# Tuning a minibinder along the strand edge of a YgjP-like metallopeptidase

The target was a YgjP-like metallopeptidase domain-containing protein from Gammaproteobacteria.

Target sequence: MVTEKIALHREAQPKSTKQFVSGESFSYLGRNYRLKVQHGNYQPIKLTNGRFTITLRAGTENSDLIQDSLFSWYKQHAELKLSEKAKRFAKMMGVEFNSVGLKTYRSRWGSCSVEGDITFNWKVIMAPNRIVDYVVAHELCHLIHHDHSPKSWKEVERIMPNYAECKEWLKQYGVSLTF

Starting design, a 66-residue minibinder: QPLRVYRSPDGQIAYVENLETGEAKLYFLFYADPDADDDDDDAGAVRVSAAEFDALLRRYRRQRQQ

Co-folded model of the target and the binder:
């Protein structure tokens, strides 16, 4: 039996589980920001001076606390940014939606009811801004034509000429949008 | 609220019925891989044939016209 050459296995190194320590990198709108853990009066995660900074009382450092603060920051900023983009794209596309919500999905970027209730995976906000725009436009596209018709995709292409590249980016790199 | 979830053959549309009221909703689902299993929202979902899903769609349309 010829041994398979493992060096060319189907994927590179598996993405490591984050440790939530100073110097680790976290993505937001396609840019990487390093975590800085500092000591003082408690301050939750903020993105300032190009870093995710959290302040903890000495002796209280806990990776779960840091992770929870990052989740809260990401969910809050995803809600604000995705809602803003949904309103802007809906106006550009001539559609109306009913609501925007967030969920944590493992394999889904979002969903849209026929009534216009849109749910986004908050992890989308880790992707480059153009990819976030694509996801928003994709969901609103369903409200133009209540199906996946070629006409609906032509409307997305008109507004986003690079949508095919965005779709391929998500297929190839979407798995990396997590911590 | 107990929900029953049916998925279209290609997995991209979900028909979600509230078992207490009989009210149904339709969702367009956005997946990177349309064959991927889903998370909490699709737990217990049943993929049905095209004919069965067409029947669900006819039921949905009738409900919306009332």
């Amino acid at each position: 039996m010829v041994t398979e050459k493992i060096a060319l296995h189907r994927e590179a190194q598996p993405k490591s589980t984050k440790q939530f320590v100073s110097g680790e990198s976290f993505s937001y709108l396609g840019r990487n920001y390093r975590l800085k853990v500092q000591h003082g009066n408690y301050q939750p995660i903020k993105l300032t001076n190009g870093r995710f900074t959290i302040t903890l009382r000495a002796g209280t450092e806990n990776s779960d606390l840091i992770q929870d603060s990052l989740f809260s920051w990401y969910k809050q900023h995803a809600e604000l940014k995705l809602s803003e983009k949904a309103k802007r794209f809906a106006k550009m596309m001539g559609v109306e939606f009913n609501s925007v919500g967030l969920k944590t999905y493992r394999s889904r970027w979002g969903s849209c009811s026929v009534e216009g209730d849109i749910t986004f995976n908050w992890k989308v906000i880790m992707a480059p801004n153009r990819i976030v725009d694509y996801v928003v436009a994709h969901e609103l596209c369903h409200l133009i034509h209540h199906d996946h018709s070629p006409k609906s995709w032509k409307e997305v292409e008109r507004i986003m000429p690079n949508y095919a590249e965005c779709k391929e980016w998500l297929k190839q790199y979407g798995v990396s949008l997590t911590f | 609220q107990p929900l029953r979830v049916y998925r279209s053959p290609d997995g991209q549309i979900a028909y979600v019925e509230n078992l207490e009221t009989g009210e149904a909703k339709l969702y367009f689902l956005f997946y990177a891989d349309p064959d991927a299993d889903d998370d909490d929202d699709d737990a217990g979902a049943v993929r049905v044939s095209a004919a069965e899903f067409d029947a669900l769609l006819r039921r949905y349309r009738r409900q919306r016209q009332q």

The binder laid its third strand along the target's W109–V114 stretch, with backbone hydrogen bonds from L26, F28 and F30. Binder F28 touched target V114, H142 and H148, while F30 nestled among W109, G110 and the helical residues Y134, V135, H138 and E139. An aspartate-rich binder loop ran past target K103–R108, and Y60 and R64 on the binder's helix reached target E115.

All structures and outcomes here were computed, with each predicted complex judged at its interface, and none was measured. Each variant was compared with the parent sequence, the best design up to that point.

## 1. Y27→D, L29→V, R64→Q

This variant was less likely to bind, by the model. Binder D27 only grazed target S113, where the tyrosine had rested, and Q64 gave up the salt bridge to target E115. V29 still touched target R108. Either loss could have mattered, as could the shorter side chain at 29.

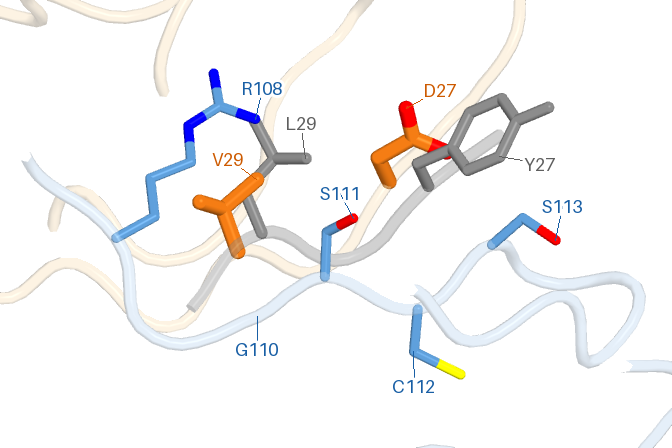
L29→V and Y27→D near target R108 and S113, with old side chains gray, new ones orange and target residues blue. Each close-up shows one of several predicted models, with close polar atoms joined by dashes; the text follows the consensus of the predictions, so the two can differ.

## 2. Y27→V, L29→K, Y60→H

The predicted effect was strongly negative, and the binder could not be placed reliably. The replaced residues had contacted target S113, R108 and E115, respectively. A lysine beside R108 would bring like charges together, though the mutations were not separated.

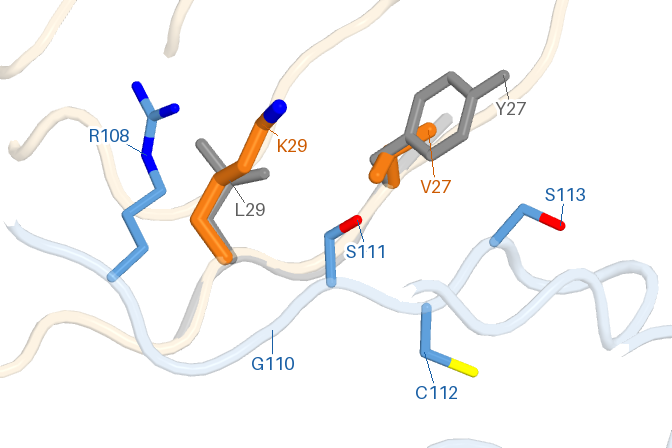
L29→K and Y27→V with target R108 and G110–S113.

## 3. Y31→E

Here the predicted effect was positive, and the variant became the parent sequence. The binder's tyrosine had lain against target S107 and R108, hydrogen-bonding to the latter, whereas glutamate formed a salt bridge with R108. Binder A32 also gained a backbone hydrogen bond to S107, and D41 replaced D39 at the backbone of target R106. The gain may owe as much to this resettling as to the charge pair.

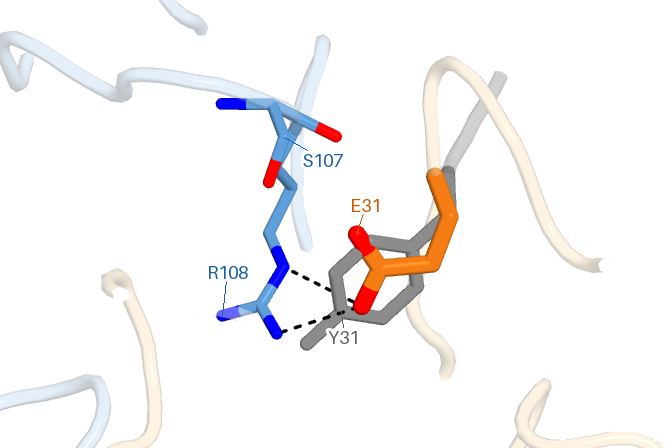
Y31→E beside target S107 and R108.

## 4. L29→N

By the model, binding became far less likely, with no dependable pose. The binder's leucine had leaned on target R108. An arginine has a hydrocarbon stem that suits a nonpolar neighbor, and the short, polar asparagine probably could not cover it.

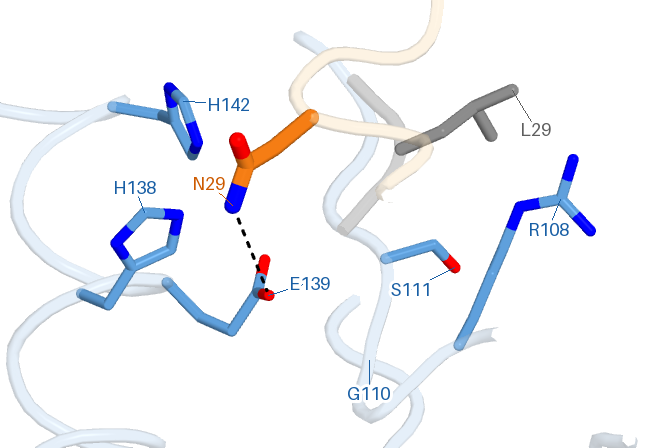
L29→N with target R108, G110, S111, H138, E139 and H142.

## 5. F30→Y

One added hydroxyl had a large negative predicted effect and left the docking uncertain. Binder F30 had filled the pocket formed by target W109, G110, Y134, V135, H138, E139 and L170. I infer that the pocket had little room or hydrogen-bonding support for a polar tip.

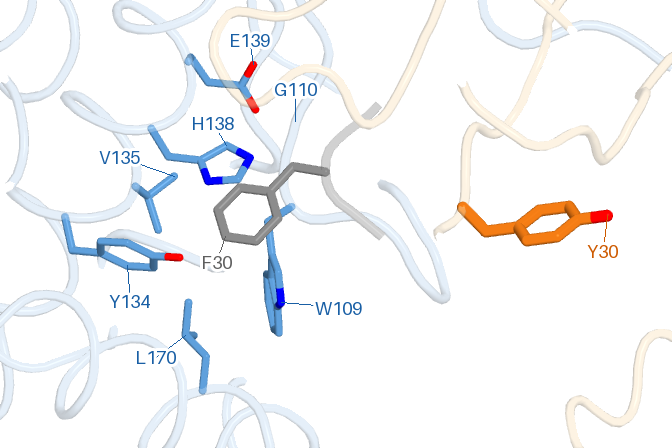
F30→Y laid onto the parent's pose, among target W109, Y134, H138 and their neighbors.

## 6. L3→D, L26→W, A43→D

The model made this combination less likely to bind. Binder W26 kept leucine's backbone bond and packing with target V114, D43 added a salt bridge to target R106, and position 3 stayed off the interface. These contacts do not explain the decline.

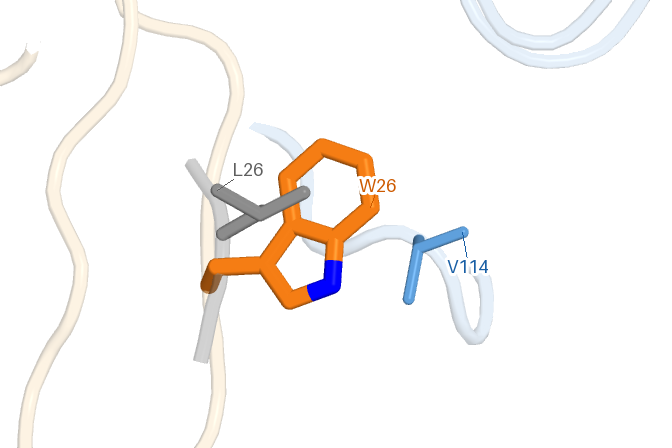
L26→W against target V114.

## 7. F30→P, R64→E

The predicted effect was severely negative, and no trustworthy complex emerged. Proline lacks both the aromatic ring and the backbone NH of binder F30, which had paired with target W109 and G110. E64 meanwhile put an acid where arginine had bridged to target E115. Either change could have done harm.

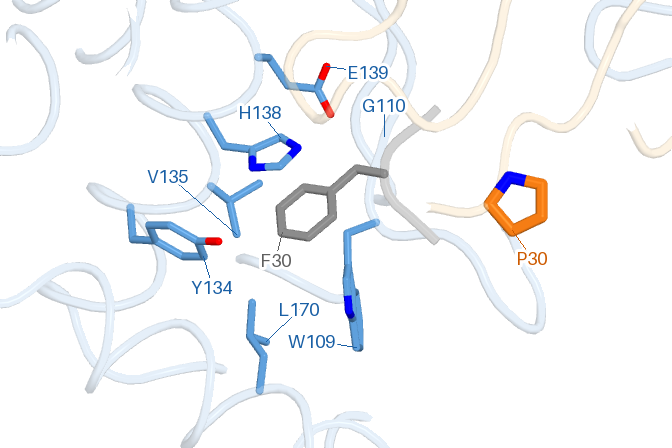
F30→P laid onto the parent's pose, with target W109, G110 and the Y134–E139 helix residues.

## 8. Y27→M, D41→G, D42→E

Binding was less likely in the prediction. Binder M27 still met target S113, and E42 retained the salt bridge to target R108. Glycine, however, abandoned D41's hydrogen bonds to target R106 and S107. Binder D40 took over the bonds to their backbone, perhaps an incomplete substitute.

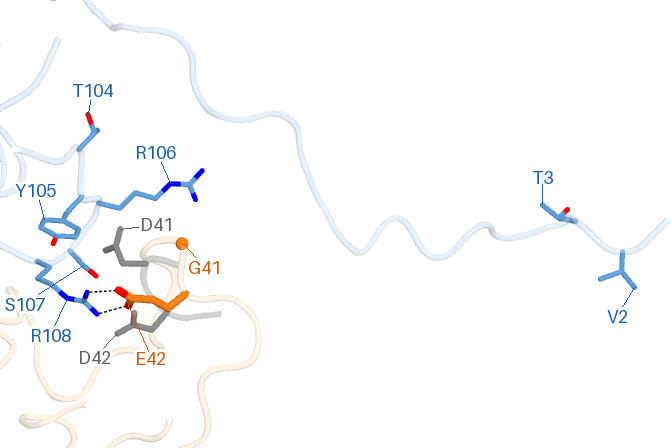
D41→G and D42→E near target T104–R108.

## 9. F28→E

This variant was much less likely to bind, by the model, which found no convincing placement. Binder F28 had paired its backbone with target C112 and set its ring against H142 and H148. A carboxylate presumably could not replace that broad, flat surface.

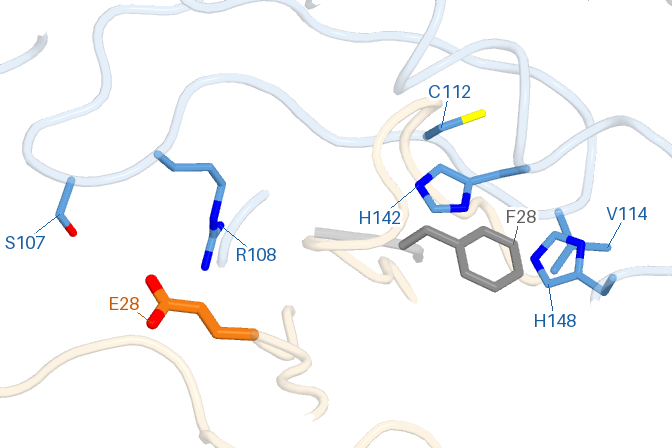
F28→E laid onto the parent's pose, with target residues including C112, V114, H142 and H148.

## 10. L26→Q

The predicted effect was sharply negative, and the pose became unreliable. Binder L26 had both hydrogen-bonded to the backbone of target V114 and nestled against that residue. Glutamine could in principle keep the bond, so lost hydrophobic character is the likelier cause.

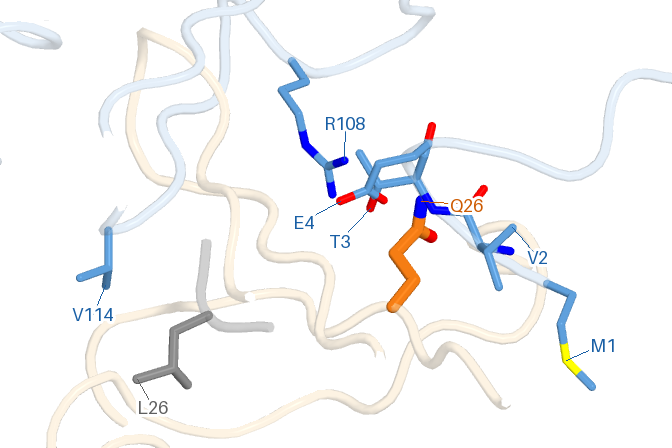
L26→Q laid onto the parent's pose, with target V114, R108 and M1–E4.

## 11. L29→F

The model rated binding far less likely. Binder F29 still touched target R108 and also reached S111, but D40 and D41 lost contacts with target R106. The larger ring may have disturbed the acidic loop, so being nonpolar was apparently not enough at this position.

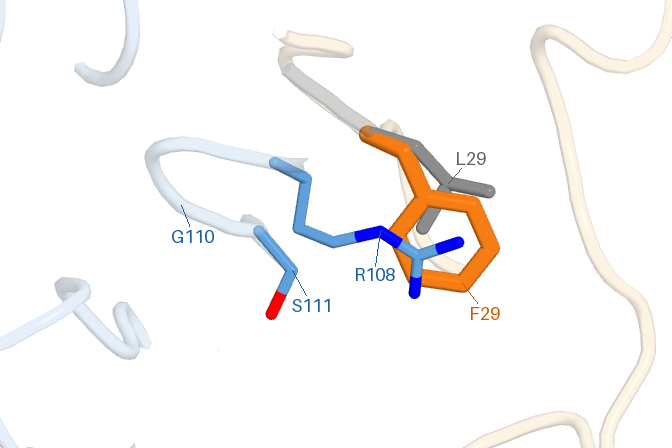
L29→F with target R108, G110 and S111.

## 12. L3→F, E31→R

The predicted effect was essentially neutral, and the parent sequence stayed. Binder F3 made no lasting contact, while R31 lost the salt bridge and merely brushed target S107–W109. Tolerance of a charge reversal suggests that the bridge was dispensable, unless F3 somehow compensated.

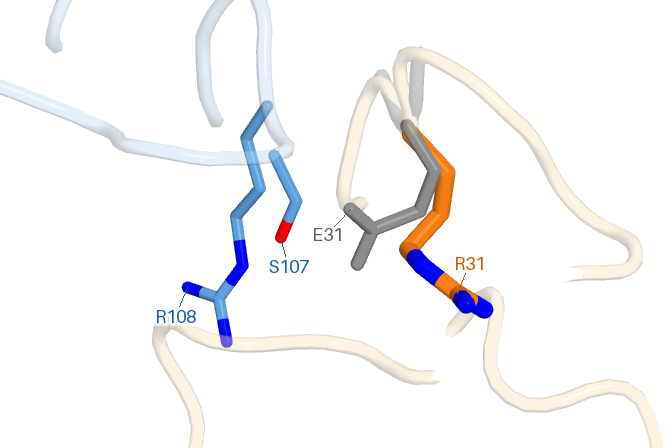
E31→R beside target S107 and R108.

## 13. Y27→F, A32→M

This pair was more likely to bind, by the model, and both mutations were carried forward. Binder F27 rested on target S113 as tyrosine had. M32 kept alanine's backbone bond to S107 and its contact with W109, while extending to target R106 and R108. That wider coverage plausibly helped, although methionine was not tested alone.

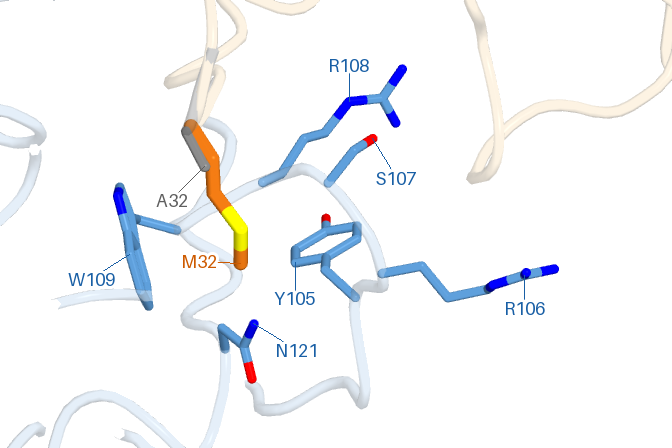
A32→M with target Y105–W109 and N121.

## 14. K25→R, L29→N, D40→L

The predicted effect was strongly negative. The binder shifted, bringing R25 against target S111–S113, while N29 and L40 only skimmed target R108. Binder F27, F28 and F30 lost their contacts with target S113, V114 and G110, respectively. Given its effect alone in variant 4, N29 was the leading suspect.

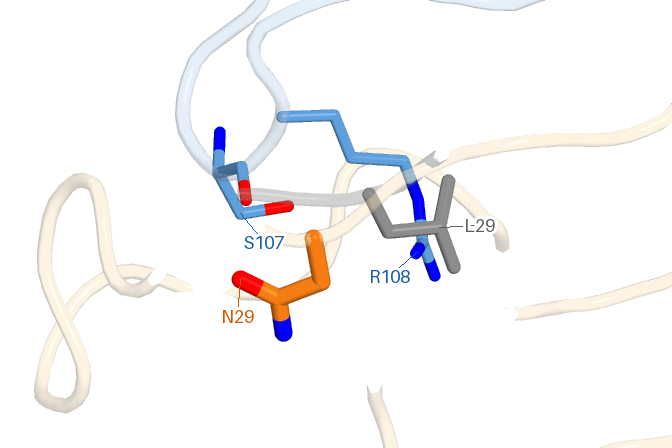
L29→N near target S107 and R108, with the old binder laid onto the new pose.

## 15. F30→I, D41→R

Binding again looked much less likely to the model. Binder I30 preserved the backbone pairing but no longer reached target V135. R41 lost the aspartate's hydrogen bonds to target R106 and S107 and brought positive charge to a basic loop. A less filled pocket and a detached binder loop may both have contributed.

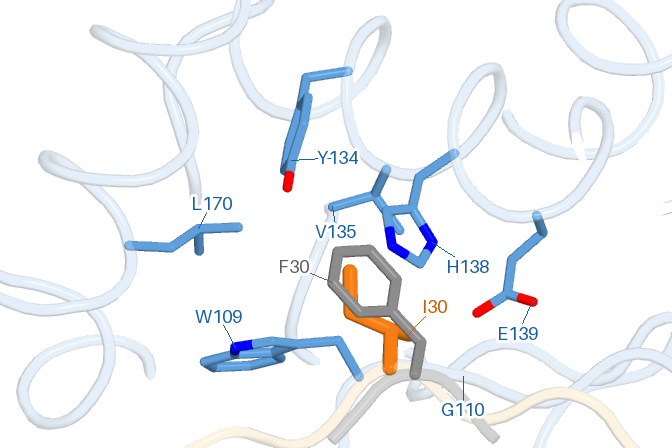
F30→I among target W109, G110, Y134, V135, H138, E139 and L170.

## 16. K25→R, D40→L, Y60→F

The predicted effect was positive, giving a new parent sequence. Where binder K25 had made no stable contact, arginine hydrogen-bonded to target S113 and formed salt bridges with E115 and D117. L40 touched target S107 in place of R106, and F60 traded a hydrogen bond to E115 for nonpolar contact with target V114. The credit cannot be divided, but sharing R25 and L40 with variant 14 strengthened the case against N29.

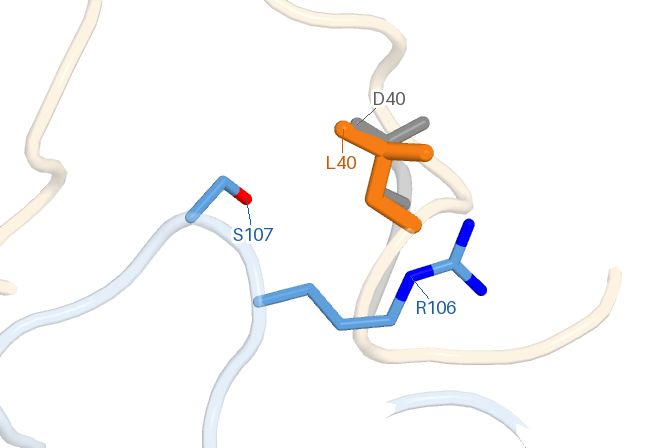
D40→L beside target R106 and S107.

## 17. D42→P

By the model, this variant was far less likely to bind. The binder lost D42's salt bridge to target R108, and neighboring D41 let go of target Y105 and R106. Proline probably hurt both by removing the charge and by restricting the loop's backbone.

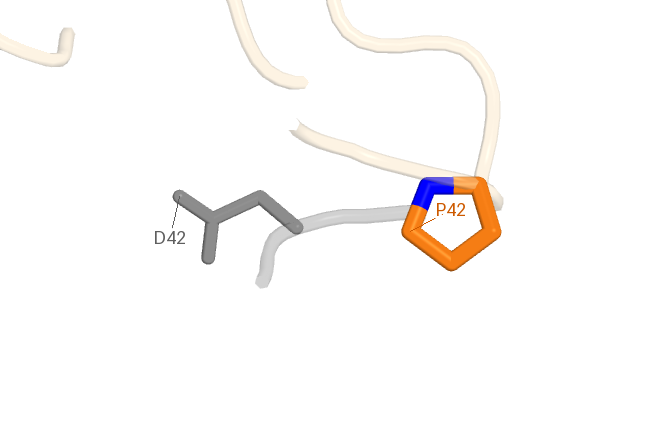
D42→P, with the old binder laid onto the new pose and no target residue close enough to draw.

## What this target wants from a binder

The best design was variant 16, carrying K25→R, Y27→F, Y31→E, A32→M, D40→L and Y60→F. It had a confidently modelled interface and was predicted to be far more likely to bind than the start.

Final sequence: QPLRVYRSPDGQIAYVENLETGEARLFFLFEMDPDADDDLDDAGAVRVSAAEFDALLRRFRRQRQQ

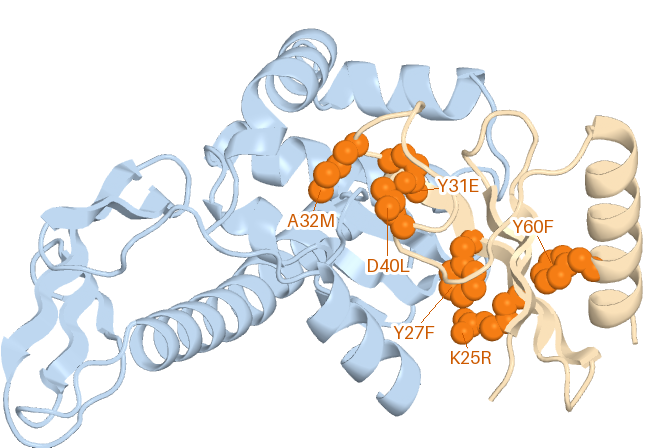
The whole final complex, with the target pale blue, the binder pale orange and side chains that differ from the start as orange spheres.

The predictions favor a binder strand paired with target W109–V114 and carrying well-fitted hydrophobic side chains: L26 against V114, F28 against H142 and H148, L29 along R108, and F30 in the pocket between W109 and the helix. No replacement tried at these positions was carried forward, even one as modest as F30→Y.

Around that core, they favor acidic binder residues at 41 and 42 facing the target's R106–R108 loop, and arginines at 25 and 64 facing the acidic patch around target E115. Binder M32, F27, L40 and F60 added or maintained packing, though each arrived with other mutations. Position 31 did better as glutamate than as tyrosine, yet seemed to tolerate arginine.

The predictions argue against polar residues in the hydrophobic core, a bulky ring at binder position 29, proline at 30 or 42, and giving up the acids at 41 and 42.